# Nanobody designs against an Acidobacteriota response regulator

The target was a two-component system response regulator from an Acidobacteriota bacterium.

Target sequence: MKILVVDDDPAMLIVAALALEKIGGHEVLQAQDGAEAIQCAKEKRPDAILMDMVMPDLDGPDVLEKLRAHEETGQIPVIFHTAKNSPSDVRSMLALGAKGVIGKPFDPLMLPGEIARILQS

Starting nanobody, numbered sequentially along the chain: QVQLQESGGGLVQPGGSLTLSCAASGYDSTVLFSGWFRQAPGKENEGVAAIIPAIGETTYADSVKGRFTISRDNAKDTVYLRMNSLKPEDTAIYYCASLRRNLRTGGAYTYWGQGTQVTVSS

Backbone model:
């Protein structure tokens, strides 16, 4: 798959890309902020987006809302990647239209399997 | 408390080589990944190289592929960045970072060093 990873933390970006490419066998695109993420989603049409909830300027919910407003990006499944993973936080993110939630920090060895499970549900 | 300390930076001519070291100290922890990052003046911090020690896989930024090599000495808890064929655009403050799970608490955090300057003068 082609997966867009969005996170303002460069450590999270590079380790997620390493895990998804080398373990998951995916093509990975990276964005460091919400504006870059929206532009990349329109231009490259990823199959899924793994996105941080908390980012400066446009946060994860803002980006999700903007993606849903465009017909070309509105169907791309979005998985939030967040330290805020209490049951109530997860319910809130699913209510916003996220496909699923992965907690931070993730284990790089488990990340591709977690994404696959979420996308199959 | 994990502390990371970089060393090995300095001034080098274009085409030269440097090896950076990042030594860790503190509690025993499981290293989930280690990486090198850089920040040039007026630019955002970018990933340069990373390693997942459990499986030995590495990745590199396209701009350094073939010139830089990340490696880790597990016994010394030290990660290295060997930089060859250095260019003026490699001038930056280089930071090491690692994601570690604390064996006592189960919490995992990203720890950052304080940085070491690399200057490639044309």

All structures and changes in binding described here were predictions, not measurements.

## CDR1, CDR2 and the target's helical face

Design 1 applied F33->H + E57->D to the starting nanobody, the initial reference. F33 in CDR1 had rested on target A11 and V15, and E57 in CDR2 on target K22. Computed binding went down, and no reliable pose emerged. Histidine may have been too polar for that nonpolar patch, or aspartate too short to reach K22.

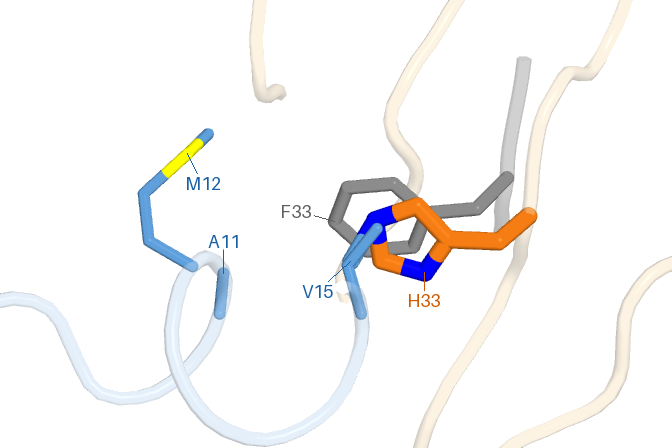
F33->H beside target A11, M12 and V15, with the old side chain in gray, the new one in orange and target residues in blue. Only one of the repeated predictions is pictured each time, with dashes for its possible hydrogen bonds; the discussion ignores those that don't recur across predictions.

Design 2 tried I52->V + E57->V in CDR2, where I52 had touched target L18 and P108 and E57 had met K22. It ranked lower and could not be placed with confidence. Both valines were shorter than the residues they replaced, and one removed a negative charge near the lysine, so either could have been responsible.

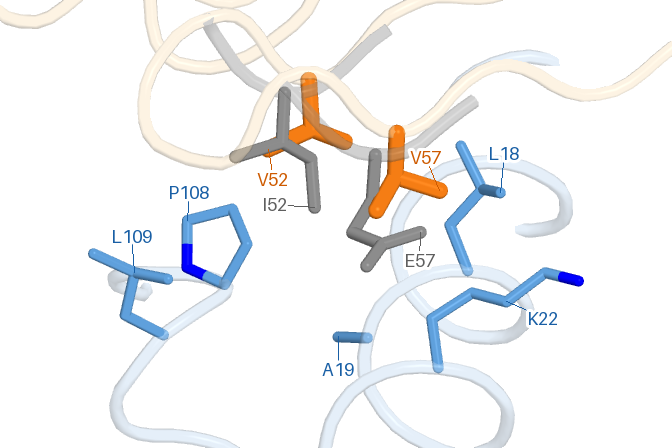
I52->V + E57->V with target L18, A19, K22, P108 and L109.

Design 3 combined T59->L + A108->K. T59 in CDR2 had lain against target I14 and L18, and A108 in CDR3 against target P105. The pair was predicted to stabilize the complex and became the reference. L59 covered target A17 and L18, while K108 kept the P105 contact and added a hydrogen bond to its backbone. Binder R101 also gained a salt bridge with target D107. Leucine probably suited the nonpolar helix surface, though the gain could not be assigned to one mutation.

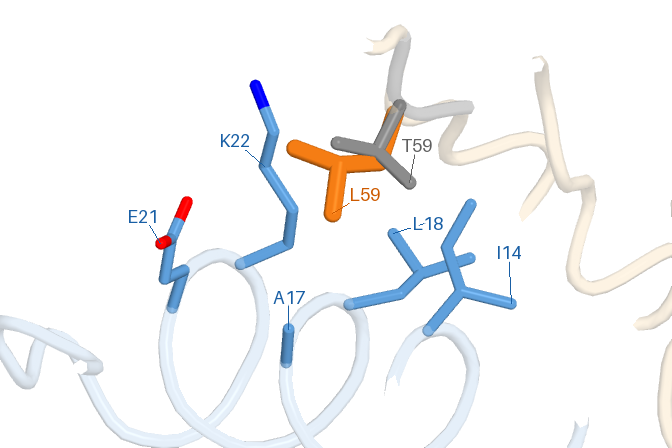
T59->L with target I14, A17, L18, E21 and K22.

## CDR3 and the target's P105–D107 loop

In design 4, L99->K + K108->L exchanged two CDR3 side chains. Both had touched target P105, with K108 also bonding to its backbone. Computed binding fell sharply, leaving no dependable pose. The swap likely put a charge in a nonpolar spot while removing a hydrogen-bond donor.

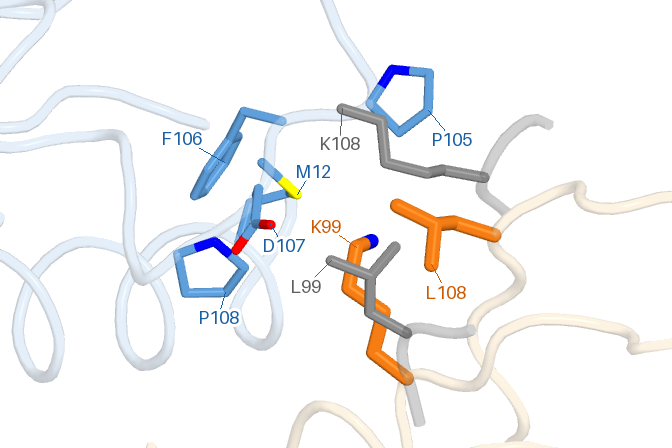
L99->K + K108->L with target M12, P105, F106, D107 and P108.

Design 5 carried K108->T + T110->H, replacing the lysine bonded to target P105 and a threonine that only grazed target A11 and M12. This was predicted to be harmful. T108 still touched P105 but made no hydrogen bond, and H110 settled against M12. The new contact apparently did not make up for the shorter side chain at 108.

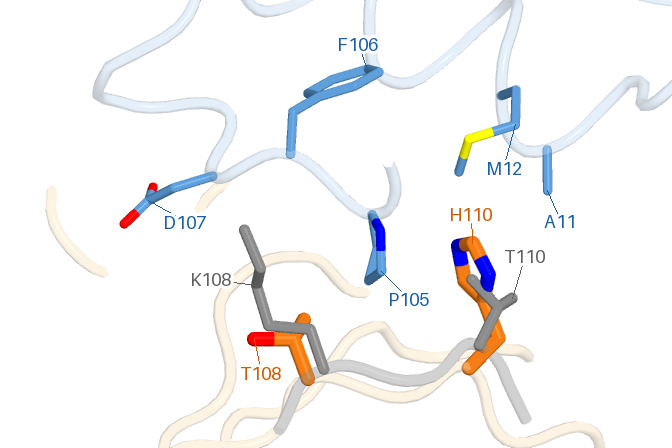
K108->T + T110->H with target A11, M12, P105, F106 and D107.

Design 6, L99->I + R101->T, changed the leucine on target P105 and the arginine paired with target D107. Its rank was essentially unchanged, so the reference stayed. I99 reached target M12 and V15 as well as P105, and binder L32 picked up D107. T101 had no stable contact, and binder K108 lost its hydrogen bond. Broader nonpolar contact may have offset the lost polar interactions.

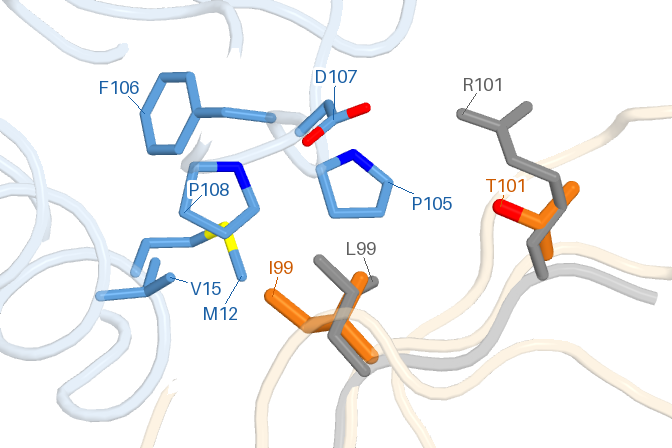
L99->I + R101->T with target M12, V15, P105, F106, D107 and P108.

## CDR2 and CDR3 across the helix and loop

Design 7 introduced E57->R + L99->T at residues that had contacted target K22 and P105, respectively. It ranked far lower, and its pose was uncertain. Arginine could have been repelled by K22, while the smaller, more polar threonine probably covered the proline less well.

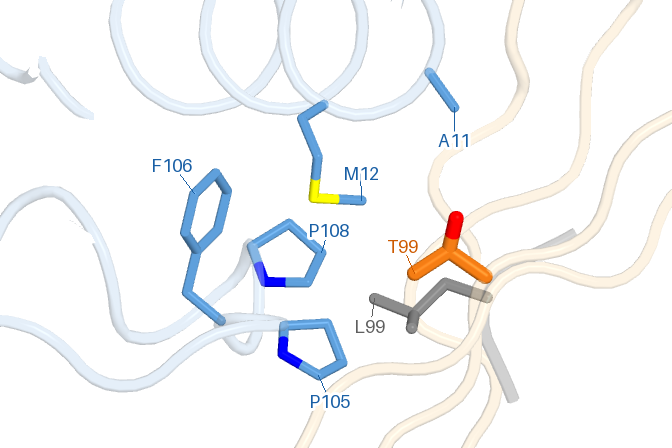
L99->T, overlaid on the reference pose, with target A11, M12, P105, F106 and P108.

Design 8 paired I55->E + L99->S. I55 in CDR2 had sat against target I23 and L109, and L99 against P105. A large drop in computed binding followed, with no trustworthy placement. Each mutation put a polar group where hydrocarbon had met hydrocarbon, which plausibly cost water contacts without offering a bonding partner.

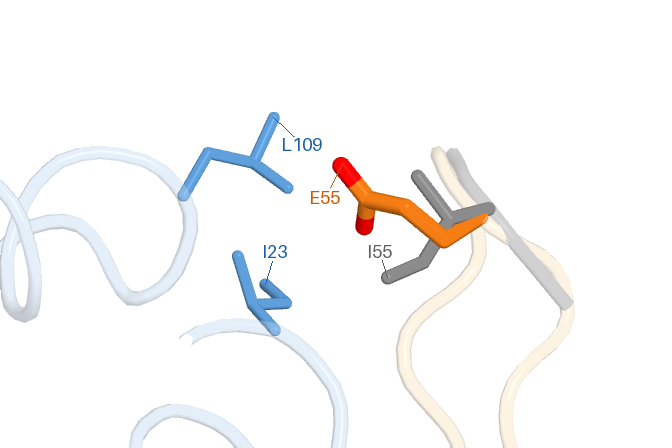
I55->E, overlaid on the reference pose, with target I23 and L109.

Design 9 made two conservative mutations, I51->L + K108->R. I51 in CDR2 had only brushed target L18, whereas K108 both leaned on and bonded to target P105. The pair was predicted to destabilize the complex. L51 remained marginal, and R108 kept the backbone hydrogen bond but no longer lay against the proline. A positive charge and a hydrogen bond were perhaps not enough without lysine's fit, although L51 may also have contributed.

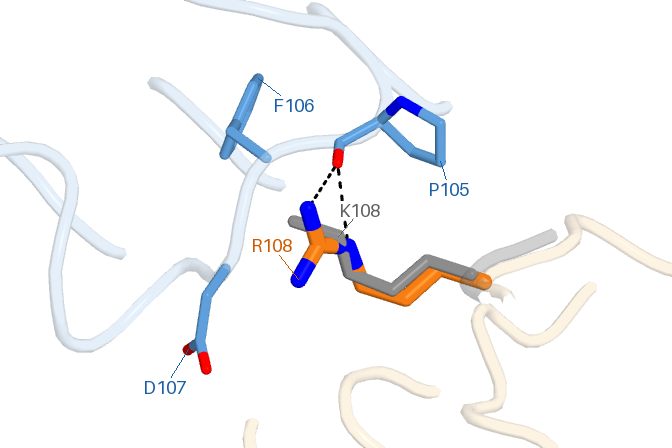
K108->R with target P105, F106 and D107.

## CDR1 and CDR3 around target V15

Design 10 tested F33->M + N102->S. In the reference, F33 touched target I14 and V15, and N102 in CDR3 had no lasting target contact. Computed binding went up, making this the new reference. M33 lay on target A11 and V15, while S102 stayed clear of the target. Binder I52 gained target A19, and K108 gained target F106 but lost its hydrogen bond to P105. Flexible methionine may have let the surfaces settle together better than the rigid ring had, though it was never tested alone.

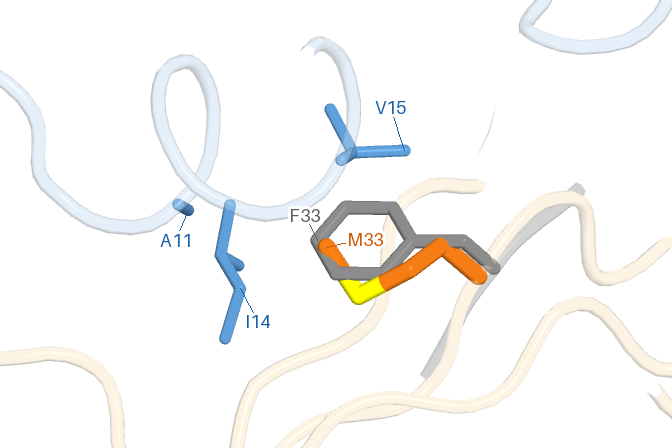
F33->M with target A11, I14 and V15.

Design 11 brought in L99->Y + Y109->K, both in CDR3. L99 had contacted target P105, and Y109 had no consistent partner. The pair was predicted to be helpful and was carried forward as the reference. Y99 spanned target M12, V15 and P105 and hydrogen-bonded to the backbone of F106. K109 made no steady contact, while framework W112 of the binder gained target P10. Tyrosine was the likelier source of the gain, since its ring could fill the space between helix and loop while its hydroxyl reached the backbone.

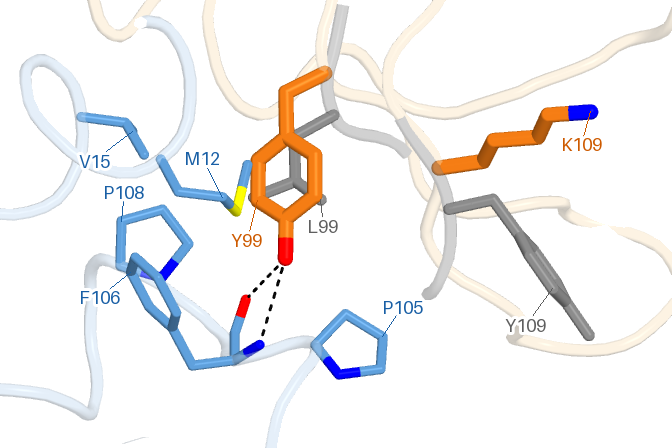
L99->Y + Y109->K with target M12, V15, P105, F106 and P108.

## The CDR2 edge near target L18 and K22

Design 12 applied I51->L + E57->R to the residue skimming target L18 and the glutamate against target K22. The complex was predicted to be strongly destabilized, and no convincing pose was found. As in design 7, a positive charge facing K22 was a plausible cause, but an effect of L51 could not be excluded.

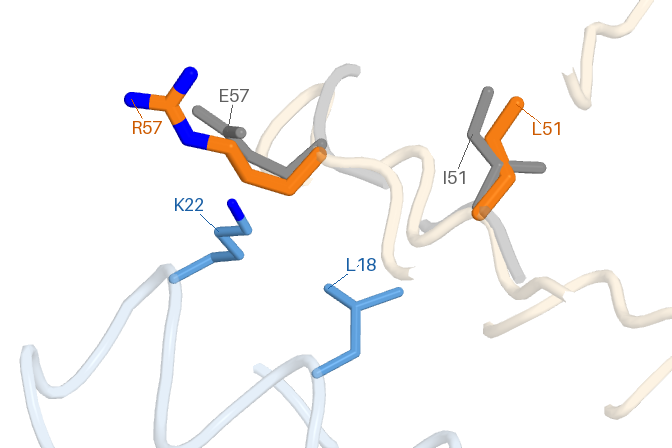
I51->L + E57->R, overlaid on the reference pose, with target L18 and K22.

Design 13 used I51->G + T58->Y. Both old residues had been at the fringe of target L18, with T58 also near K22. The pair was predicted to be harmless but no improvement, and was not kept. G51 stayed faintly in touch with L18, and Y58 with K22. Target P108 lost contact with binder I52 and gained it with Y99. These positions probably lay too far toward the rim for large changes in size to matter much.

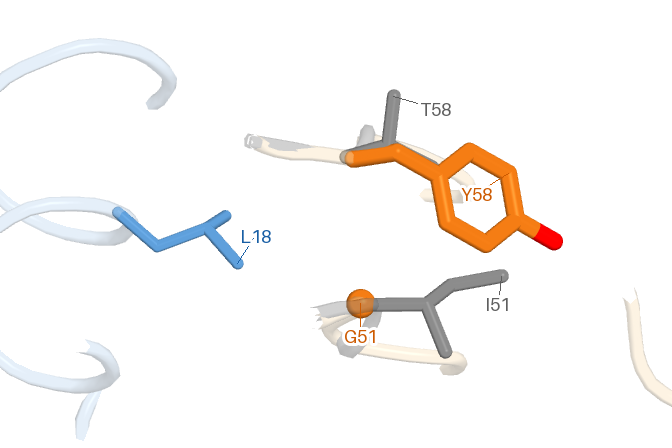
I51->G + T58->Y with target L18.

## The groove between target M12 and F106

Design 14 made Y99->L + K108->V. Y99 had bridged target M12, V15 and P105 and bonded to F106, while K108 had run along target P105, F106 and D107. Computed binding went down steeply. L99 touched only target P108, and V108 only P105. Binder M33, I52 and W112 also lost target A11, A19 and P10, respectively. Shortening both CDR3 side chains seemed to loosen the wider interface.

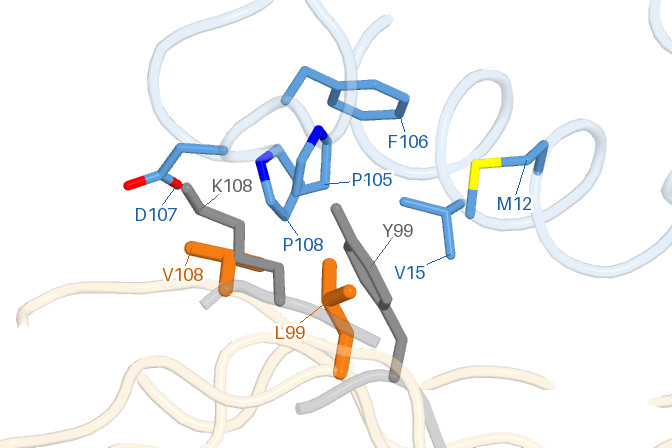
Y99->L + K108->V with target M12, V15, P105, F106, D107 and P108.

Design 15 joined L59->R + Y99->F, altering the leucine on target A17 and L18 and the tyrosine bonded to target F106. It ranked much lower. R59 kept both contacts and added a salt bridge with target E21. F99 touched target M12, P105, F106 and P108 but lost V15 and the hydrogen bond. Binder I52 left P108, and W112 left P10. The salt bridge did not rescue the design, and the missing hydroxyl was a likely cost.

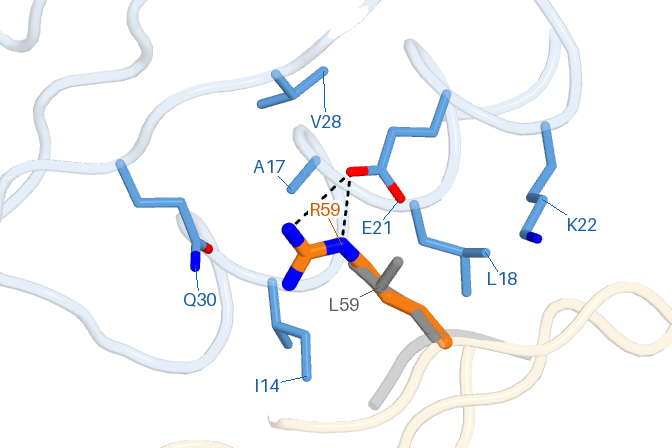
L59->R with target I14, A17, L18, E21, K22, V28 and Q30.

Design 16 tried T58->H + Y99->F, changing a threonine at the margin of target L18 and K22 along with the same tyrosine. The predicted harm was large, and the pose was unreliable. Position 58 had accepted tyrosine in design 13, so the mutation shared with design 15 was the stronger suspect, again pointing to the Y99 hydroxyl.

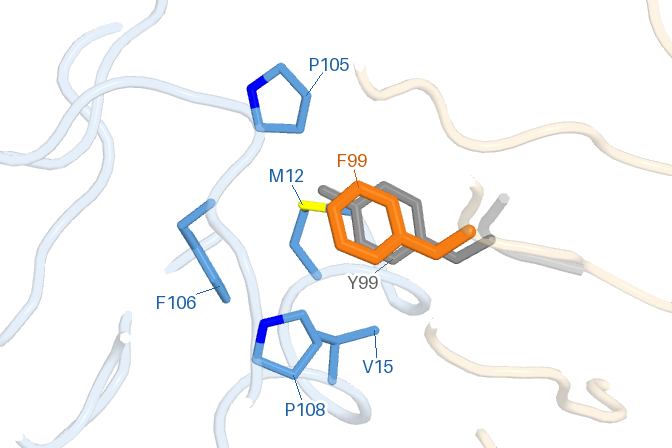
Y99->F with target M12, V15, P105, F106 and P108.

Design 17 combined I51->L + Y99->D, at the weak contact with target L18 and the ring that bridged helix and loop. Computed binding dropped heavily, and the nanobody had no well-defined position. Aspartate was probably too short and too charged for the nonpolar groove, although L51 had likewise appeared only in lower-ranking designs.

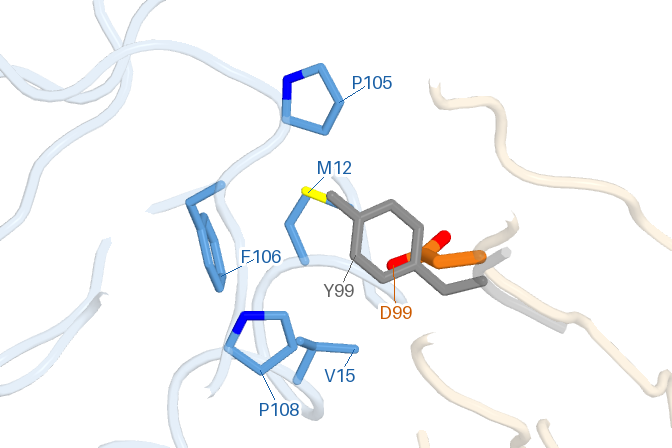
Y99->D with target M12, V15, P105, F106 and P108.

## What the target favored

Design 11 was the best overall, ranking far above the start with a confidently predicted interface. It carried F33->M + T59->L + L99->Y + N102->S + A108->K + Y109->K.

Final sequence: QVQLQESGGGLVQPGGSLTLSCAASGYDSTVLMSGWFRQAPGKENEGVAAIIPAIGETLYADSVKGRFTISRDNAKDTVYLRMNSLKPEDTAIYYCASYRRSLRTGGKKTYWGQGTQVTVSS

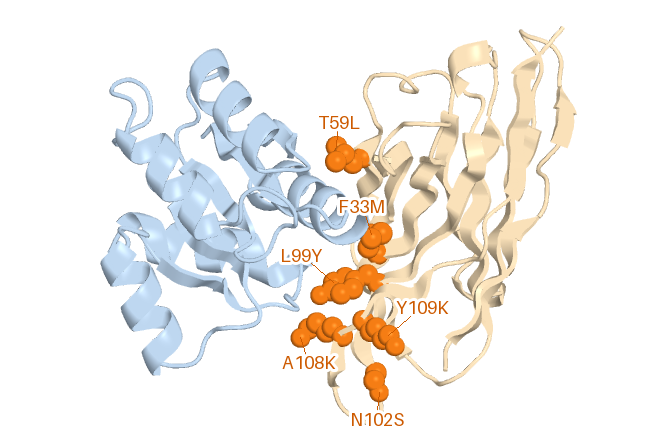
The whole final complex, with the target in pale blue, the binder in pale orange and side chains that differ from the start as orange spheres.

The predictions favored nonpolar coverage of the target's helical face from P10 to I23. Binder M33, F37, A50, I52, I55, L59 and W112 supplied most of it, with E57 lying against target K22. At the target loop, they favored tyrosine at binder position 99, combining a ring against M12, V15 and P105 with a hydrogen bond to the F106 backbone. They also favored lysine at 108, stretched along target P105 to D107. Binder R101 paired with D107, though one design lost that salt bridge without a net penalty.

Because mutations always came in pairs, single-position preferences remained inferences. The predictions argued against small polar or charged residues at binder position 99, removing the Y99 hydroxyl, and replacing K108 with leucine, threonine, valine or arginine. They also disfavored every tested substitute for E57, especially arginine, along with designs carrying polar residues at 33 or 55, valine at 52, arginine at 59 or leucine at 51.